Nanobody variants against a Planctomycetaceae RNase III inhibitor

Target, an RNase III inhibitor from Planctomycetaceae, or possibly one domain of it: MNLKLKFIHGDILDQPAEGLVCSGNVYLNMSGGVNGALLVRGGEALQRQLHQYLRDEGLKFVPPGYVMEIGPEPFAFRSIVYSVAIDGWYDSNIALAAETLTSALSIIKSRGCTSVNIPALATGYGKLSKQDFGVALRRVLSAREWGFELVNVVERNAYGLEEIQEGYRGEQE

Starting nanobody: QLQLVESGGGLVQAGGSMRLSCAASRNFKYFPMGWHRQAPGKQRELVAKILGSWTGYADSVKGRFTISRDNTKNTVYLQMNSLKVEDTAVYYCAALPPASAEAYWGQGTQVTVSS

This is the structural model for those sequences.
Amino acid sequence: MNLKLKFIHGDILDQPAEGLVCSGNVYLNMSGGVNGALLVRGGEALQRQLHQYLRDEGLKFVPPGYVMEIGPEPFAFRSIVYSVAIDGWYDSNIALAAETLTSALSIIKSRGCTSVNIPALATGYGKLSKQDFGVALRRVLSAREWGFELVNVVERNAYGLEEIQEGYRGEQE
Amino acid sequence: QLQLVESGGGLVQAGGSMRLSCAASRNFKYFPMGWHRQAPGKQRELVAKILGSWTGYADSVKGRFTISRDNTKNTVYLQMNSLKVEDTAVYYCAALPPASAEAYWGQGTQVTVSS
Repeated sequence: MNLKLKFIHGDILDQPAEGLVCSGNVYLNMSGGVNGALLVRGGEALQRQLHQYLRDEGLKFVPPGYVMEIGPEPFAFRSIVYSVAIDGWYDSNIALAAETLTSALSIIKSRGCTSVNIPALATGYGKLSKQDFGVALRRVLSAREWGFELVNVVERNAYGLEEIQEGYRGEQE
Repeated sequence: QLQLVESGGGLVQAGGSMRLSCAASRNFKYFPMGWHRQAPGKQRELVAKILGSWTGYADSVKGRFTISRDNTKNTVYLQMNSLKVEDTAVYYCAALPPASAEAYWGQGTQVTVSS
């Protein structure tokens, strides 16, 4: 009732919100999808930040489920959370996607954000179906009162957005 | 180029154990590695995967199979215990180099579990 949940066909960077969840991989590489759009819009410093973290920690990769706040400069978001919802084989599942999204939203909420943009984690290069992401999303949003005023779930493909909504609503096929 | 060669397959009775090995032609320390299998008339399926200390297993083999690796020998292992007839398949070793779209595959080794 006090949460406005929107399913938006569009570009996630064009939707006003205080927080942004973005997809990631275990190597902390920024590649296509949301990360590709960030890079095109001047986000090279975000890629450097992610790789500097690996160097500072002496790591070559992070575990699936890992989340890391980046930026937000030069972007207008208050918090951007790089979210690793896939493993090194690009596999995922509902539980991993839900756990990862929970961790990301916890960071965004801790920054005082009341609005957030969420992509379909693990469904680009990752092998999770968009319907299964919708199931994970329902699990996360129903598990607690997050206190968000606005949640935008944004997908570039209209058919993909319908699949997310089907999974979220729990509709059969 | 990464070349993968499986060994250790053969015939085993149900309830028995077998260990498969996959030798890599170069260092794979930072590569996701895995074992897949294909039974007659079925699609190839994931059995086990490993990256660093992280492992994953198909539900059908959890608790019976263990993937491990020895980076000094560039070798990945699959320890298979409590074997069942339904584990009969050709087992393939696979590697997915970082940022690669395609995996490297071995030639496969046959595992046959008799009742």

The site is made of target loops. Target W89 meets binder residues from all three binding loops (CDRs), including P32, K49, A94, L96 and A103, and forms a backbone hydrogen bond with binder M33. Nearby, the target presents aromatic Y27, F61 and Y90 and charged K60, D87 and D91. Numbering is sequential along each chain, with no antibody scheme.

All structures and outcomes here are computed, not measured. Each variant makes swaps in the incumbent, the best binder so far, and is compared with it.

What does A95L do in CDR3?

Prediction: The variant scores below the incumbent. A95 only grazes target W89, and with leucine the binder cannot be placed reliably. There may be no room for the larger side chain.

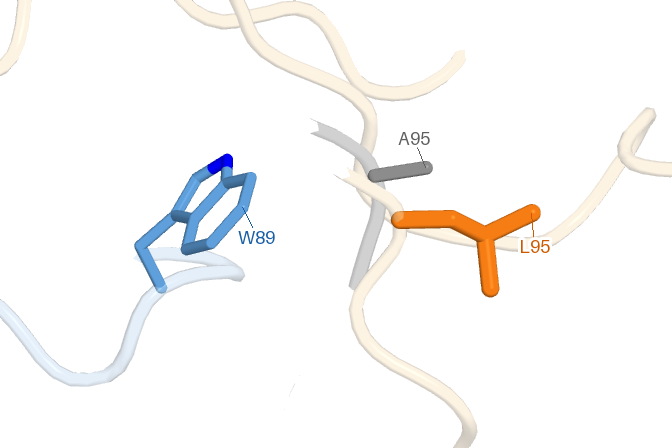
A95L beside target W89, with the old side chain gray, the new one orange and target residues blue. Here and below, any dashes link polar atoms that lie close in one sampled model; the text counts only contacts that most of the models share.

How does G34N/K49Y fare across CDR1 and CDR2?

Prediction: Predicted binding is weaker, and the pose is uncertain. G34 lies at the edge of target W89, while K49 rests against that ring and forms salt bridges with target D87 and D91. Tyrosine lacks the charge for those bridges, a plausible cost, though asparagine may also contribute.

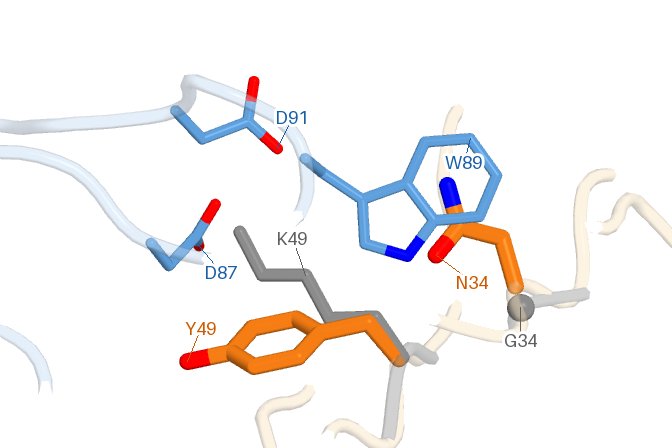
G34N/K49Y laid onto the incumbent's pose, with target D87, W89 and D91.

What follows from P98V in CDR3?

Prediction: The modelled interface deteriorates. P98 lies against target Y27, and the valine variant has no dependable pose. Proline's rigid ring may help shape the loop for this contact.

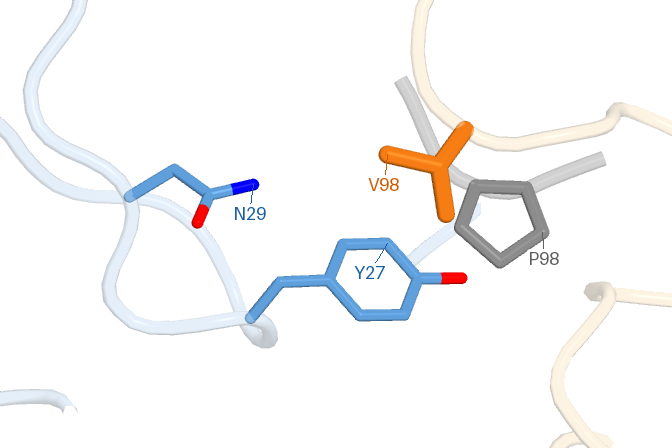
P98V with target Y27 and N29.

What about E102Y, further along CDR3?

Prediction: It scores about level, so the incumbent stays. Neither glutamate nor tyrosine makes steady contact with the target, which probably explains the indifference.

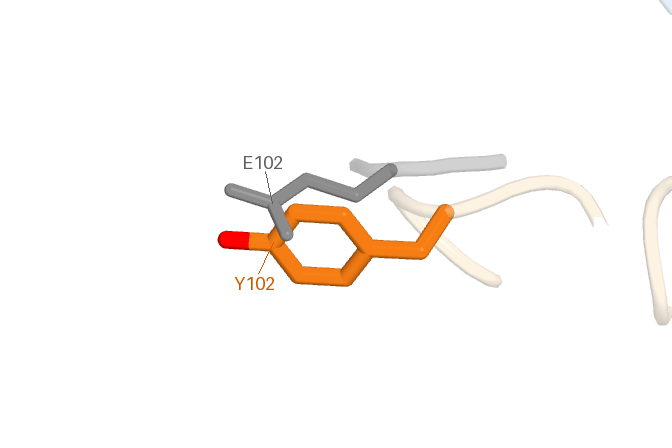
E102Y, with no target residue close enough to draw.

How does CDR1 respond to P32A?

Prediction: The modelled interface improves, making this the incumbent. Alanine keeps proline's contacts with target G88 and W89 but gives up target Y27. Elsewhere, binder Y30 and S100 gain backbone hydrogen bonds to target Y27 and Y90 respectively, and binder L51 reaches target V26. The smaller, less constrained residue may let the loops settle differently.

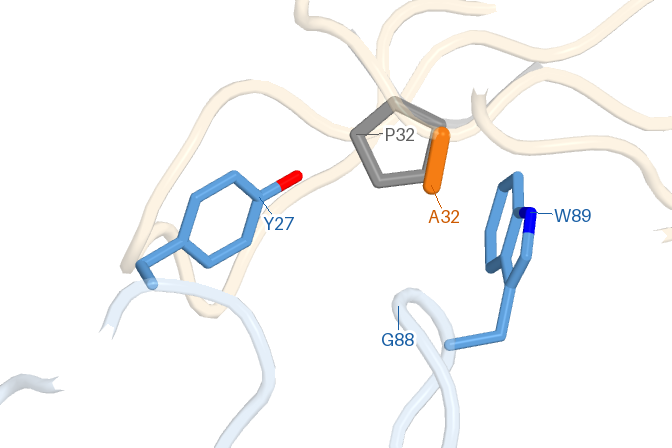
P32A with target Y27, G88 and W89.

What happens with Y30I/A32W in the same loop?

Prediction: Predicted binding is much weaker, with no trustworthy placement. In the incumbent, Y30 touches target K60 and hydrogen bonds to target Y27, while A32 nestles against target G88 and W89. Tryptophan may overfill that space, but its effect cannot be separated from isoleucine's.

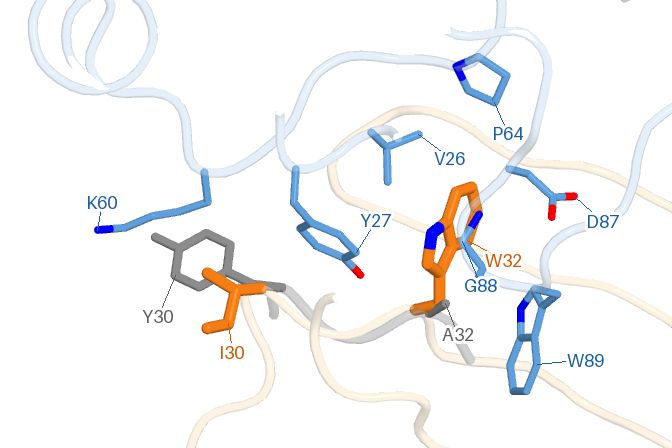
Y30I/A32W with target residues including Y27, K60, G88 and W89.

Where does the CDR1 pair F31R/G34S rank?

Prediction: It scores far below the incumbent. F31 and G34 only brush target Y27 and W89 respectively, and the variant's pose is unresolved, so contacts explain little. Either residue might support the binder's own shape.

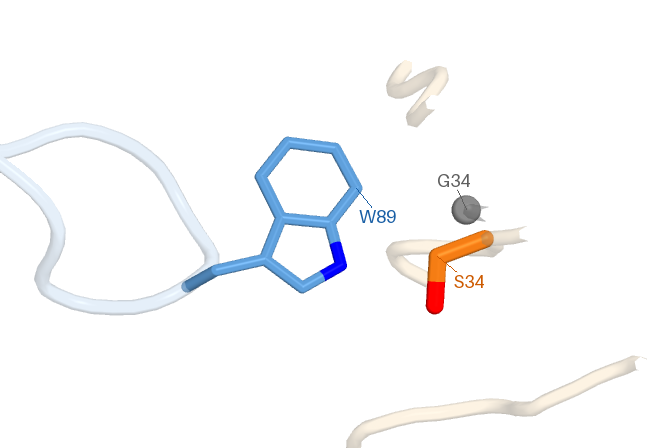
G34S beside target W89.

What is the effect of A94L/A95F at the base of CDR3?

Prediction: The pair is expected to reduce affinity sharply. A94 sits against target W89, with A95 at its fringe. No reliable complex emerges once both are enlarged, suggesting crowding around the tryptophan or within the binder.

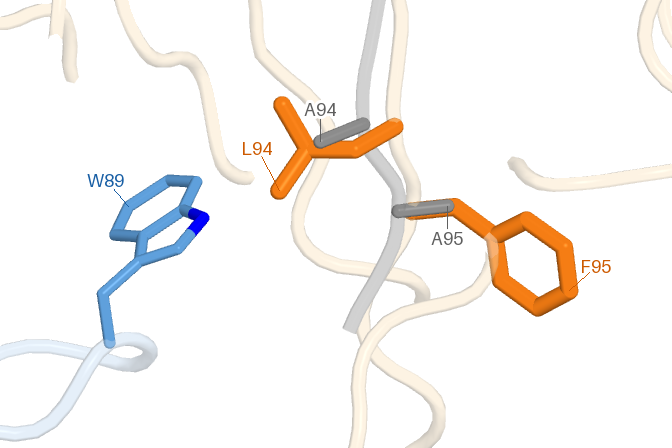
A94L/A95F beside target W89.

And A99L/A101F, in the middle of CDR3?

Prediction: Predicted binding is much stronger, and the variant becomes the incumbent. A99 only skims target Y27, N29 and Y90, and A101 has no steady partner. Now L99 presses against target Y27 and N29, and F101 against target Y90 and Y125. The larger hydrophobic side chains probably cover aromatic surface that alanine cannot, though each swap's share is unknown.

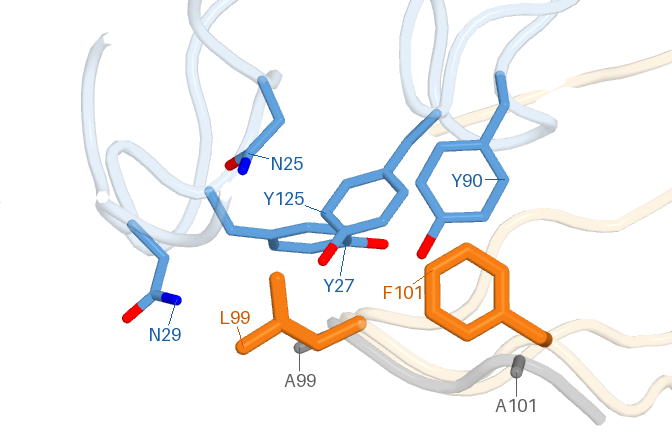
A99L/A101F with target N25, Y27, N29, Y90 and Y125.

What does A32V/A103G do across CDR1 and CDR3?

Prediction: The modelled interface deteriorates greatly, leaving no credible pose. Both alanines touch target W89, and A32 also meets target G88. Branched valine may fit poorly, while glycine removes a methyl group and may loosen CDR3.

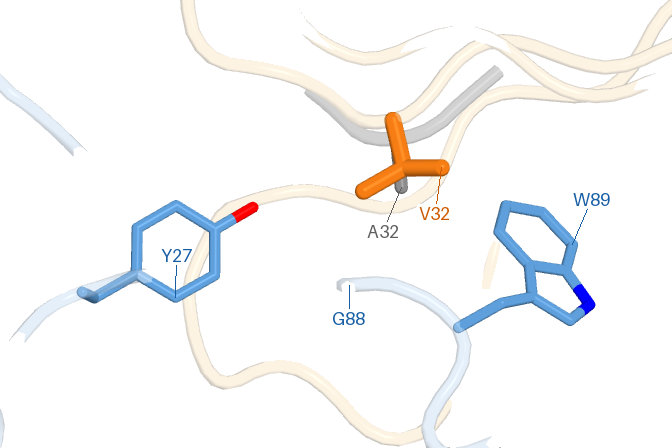
A32V with target Y27, G88 and W89.

How does W54L/F101M compare, in CDR2 and CDR3?

Prediction: It scores below the incumbent. W54 contacts target P64 and D87, whereas leucine meets target P63. M101 retains phenylalanine's partners, target Y90 and Y125. Binder L99 gains a backbone hydrogen bond to target Y90, but binder K49 loses its packing against target D87. One or both aromatic rings may fit these surfaces better than their replacements.

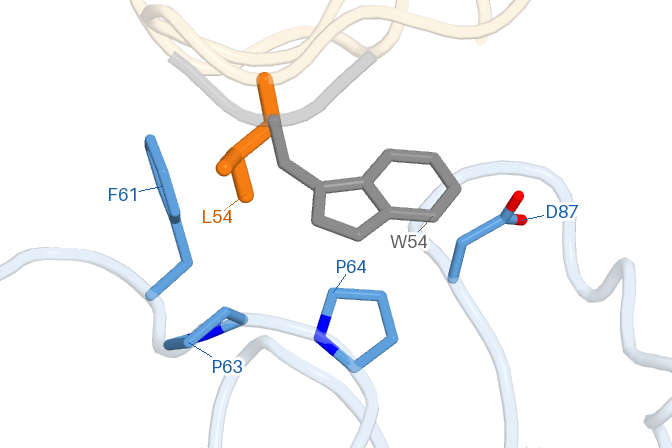
W54L with target F61, P63, P64 and D87.

What comes of A94Y/L99T in CDR3?

Prediction: Expected affinity falls steeply, and the binder's position becomes uncertain. Tyrosine adds bulk where A94 meets target W89, while threonine shortens the side chain that reaches target Y27 and N29. Either could be responsible.

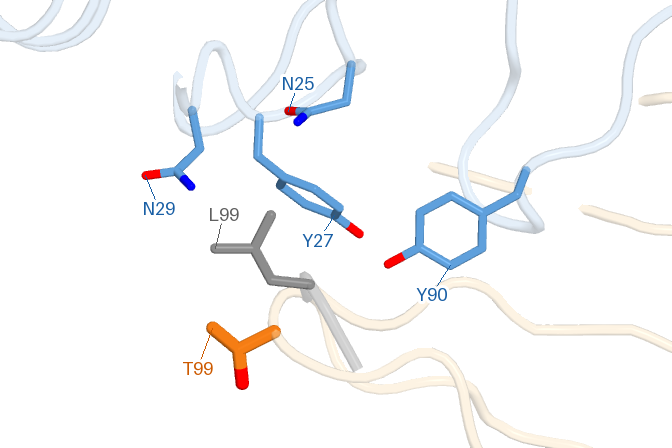
L99T laid onto the incumbent's pose, with target N25, Y27, N29 and Y90.

What does K29D/Y30D change in CDR1?

Prediction: The pair is expected to enhance affinity and is carried into the incumbent. Binder position 29 still only grazes target F61. D30, like the tyrosine, touches target K60 and F61 and makes a backbone hydrogen bond to target Y27. These unchanged contacts do not explain the gain, although a more negative loop may suit the positive target K60.

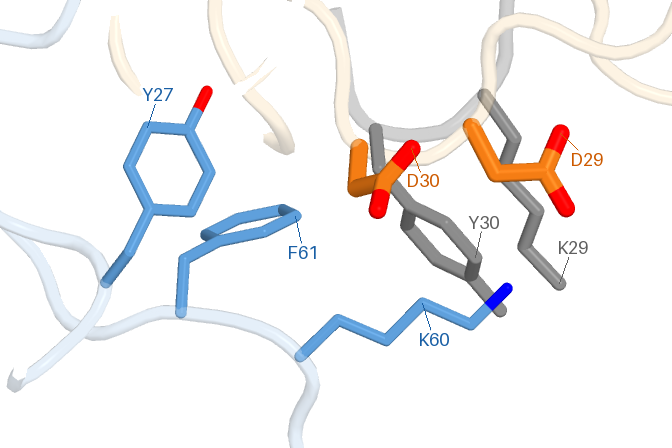
K29D/Y30D with target Y27, K60 and F61.

How does CDR3 take A94I/L96F?

Prediction: The variant scores far below the incumbent. Both new side chains still touch target W89, but F96 lacks leucine's contact with target Y90. Target W89 also loses its hydrogen bond with binder M33 and its contact with binder A103. The added bulk seems to unseat the tryptophan.

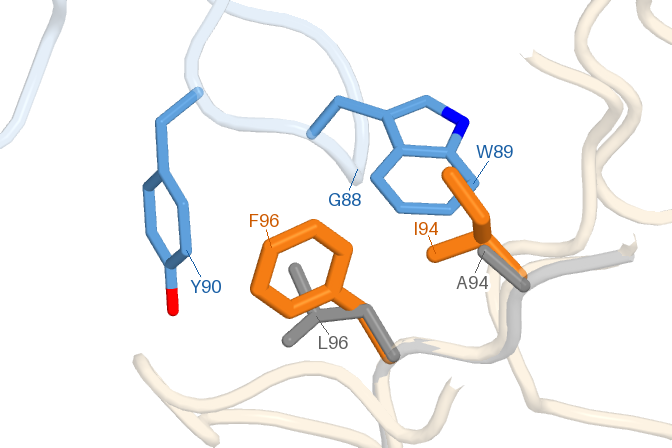
A94I/L96F with target G88, W89 and Y90.

What if A32P returns proline to CDR1?

Prediction: Predicted binding is essentially unchanged, and alanine stays. Both residues contact target G88 and W89, and with proline, binder L99 gains a backbone hydrogen bond to target Y90. Alanine's earlier advantage apparently depends on the surrounding sequence.

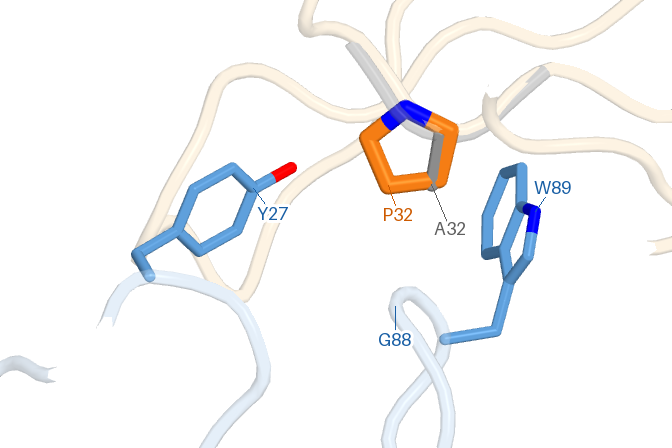
A32P with target Y27, G88 and W89.

Where does S100T in CDR3 stand?

Prediction: The modelled interface holds steady, and the swap is not kept. Serine and threonine both make a backbone hydrogen bond to target Y90, so the extra methyl group appears to add little.

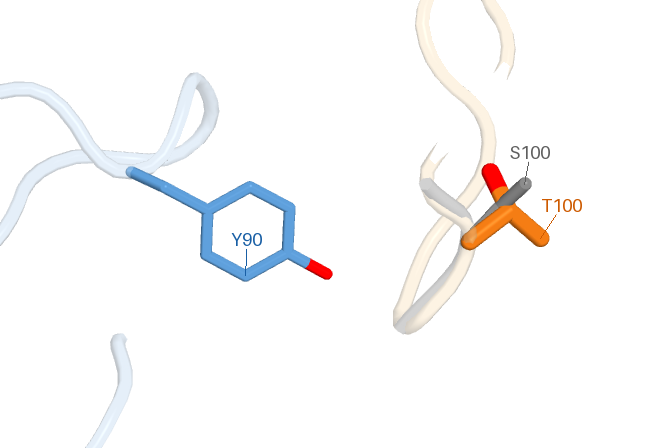
S100T beside target Y90.

What results from G52L/L96F, in CDR2 and CDR3?

Prediction: Predicted binding is far weaker, without a convincing pose. G52 lightly touches target F61, and L96 spans target W89 and Y90. Both variants containing F96 fare badly, which casts suspicion on it, but neither isolates it, and replacing glycine could also strain CDR2.

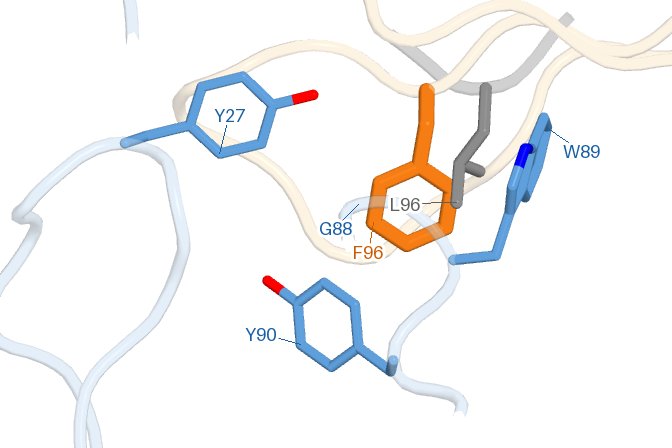
L96F with target Y27, G88, W89 and Y90.

The best design overall carries K29D/Y30D/P32A/A99L/A101F. It scores far above the start, and its interface is modelled with confidence.

Its sequence: QLQLVESGGGLVQAGGSMRLSCAASRNFDDFAMGWHRQAPGKQRELVAKILGSWTGYADSVKGRFTISRDNTKNTVYLQMNSLKVEDTAVYYCAALPPLSFEAYWGQGTQVTVSS

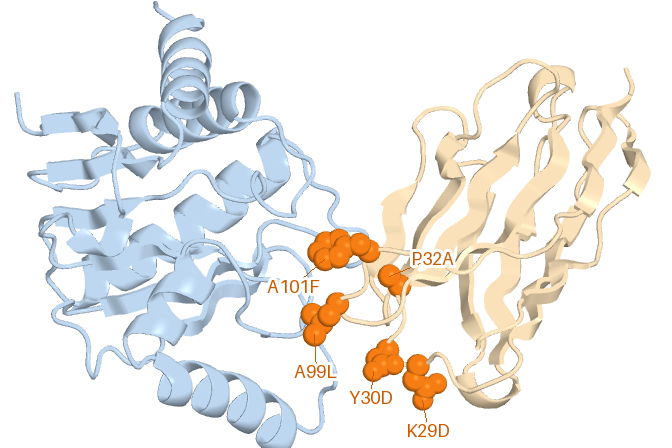
The whole final complex, with the target pale blue, the binder pale orange and side chains that differ from the start as orange spheres.

What does this target want from a binder? The predictions favor a close fit around target W89, built from binder alanines at 32, 94 and 103, leucine at 96 and the M33 backbone hydrogen bond. Proline at 32 serves equally in the final sequence. Larger hydrophobic residues are favored in mid-CDR3, where the L99 and F101 pair joins P98 in covering the target's tyrosines.

The favored design also keeps positive K49 opposite target D87 and D91, L51 against target V26 and F61, and aromatic W54 against target P64, with an acidic pair at 29 and 30 near target K60. Binder positions 100 and 102 tolerate the swaps tried. The predictions argue against replacing P98 or enlarging A95 and, on the evidence of paired swaps only, against adding bulk at binder positions 32, 34, 52, 94 and 96 or removing the charge at 49.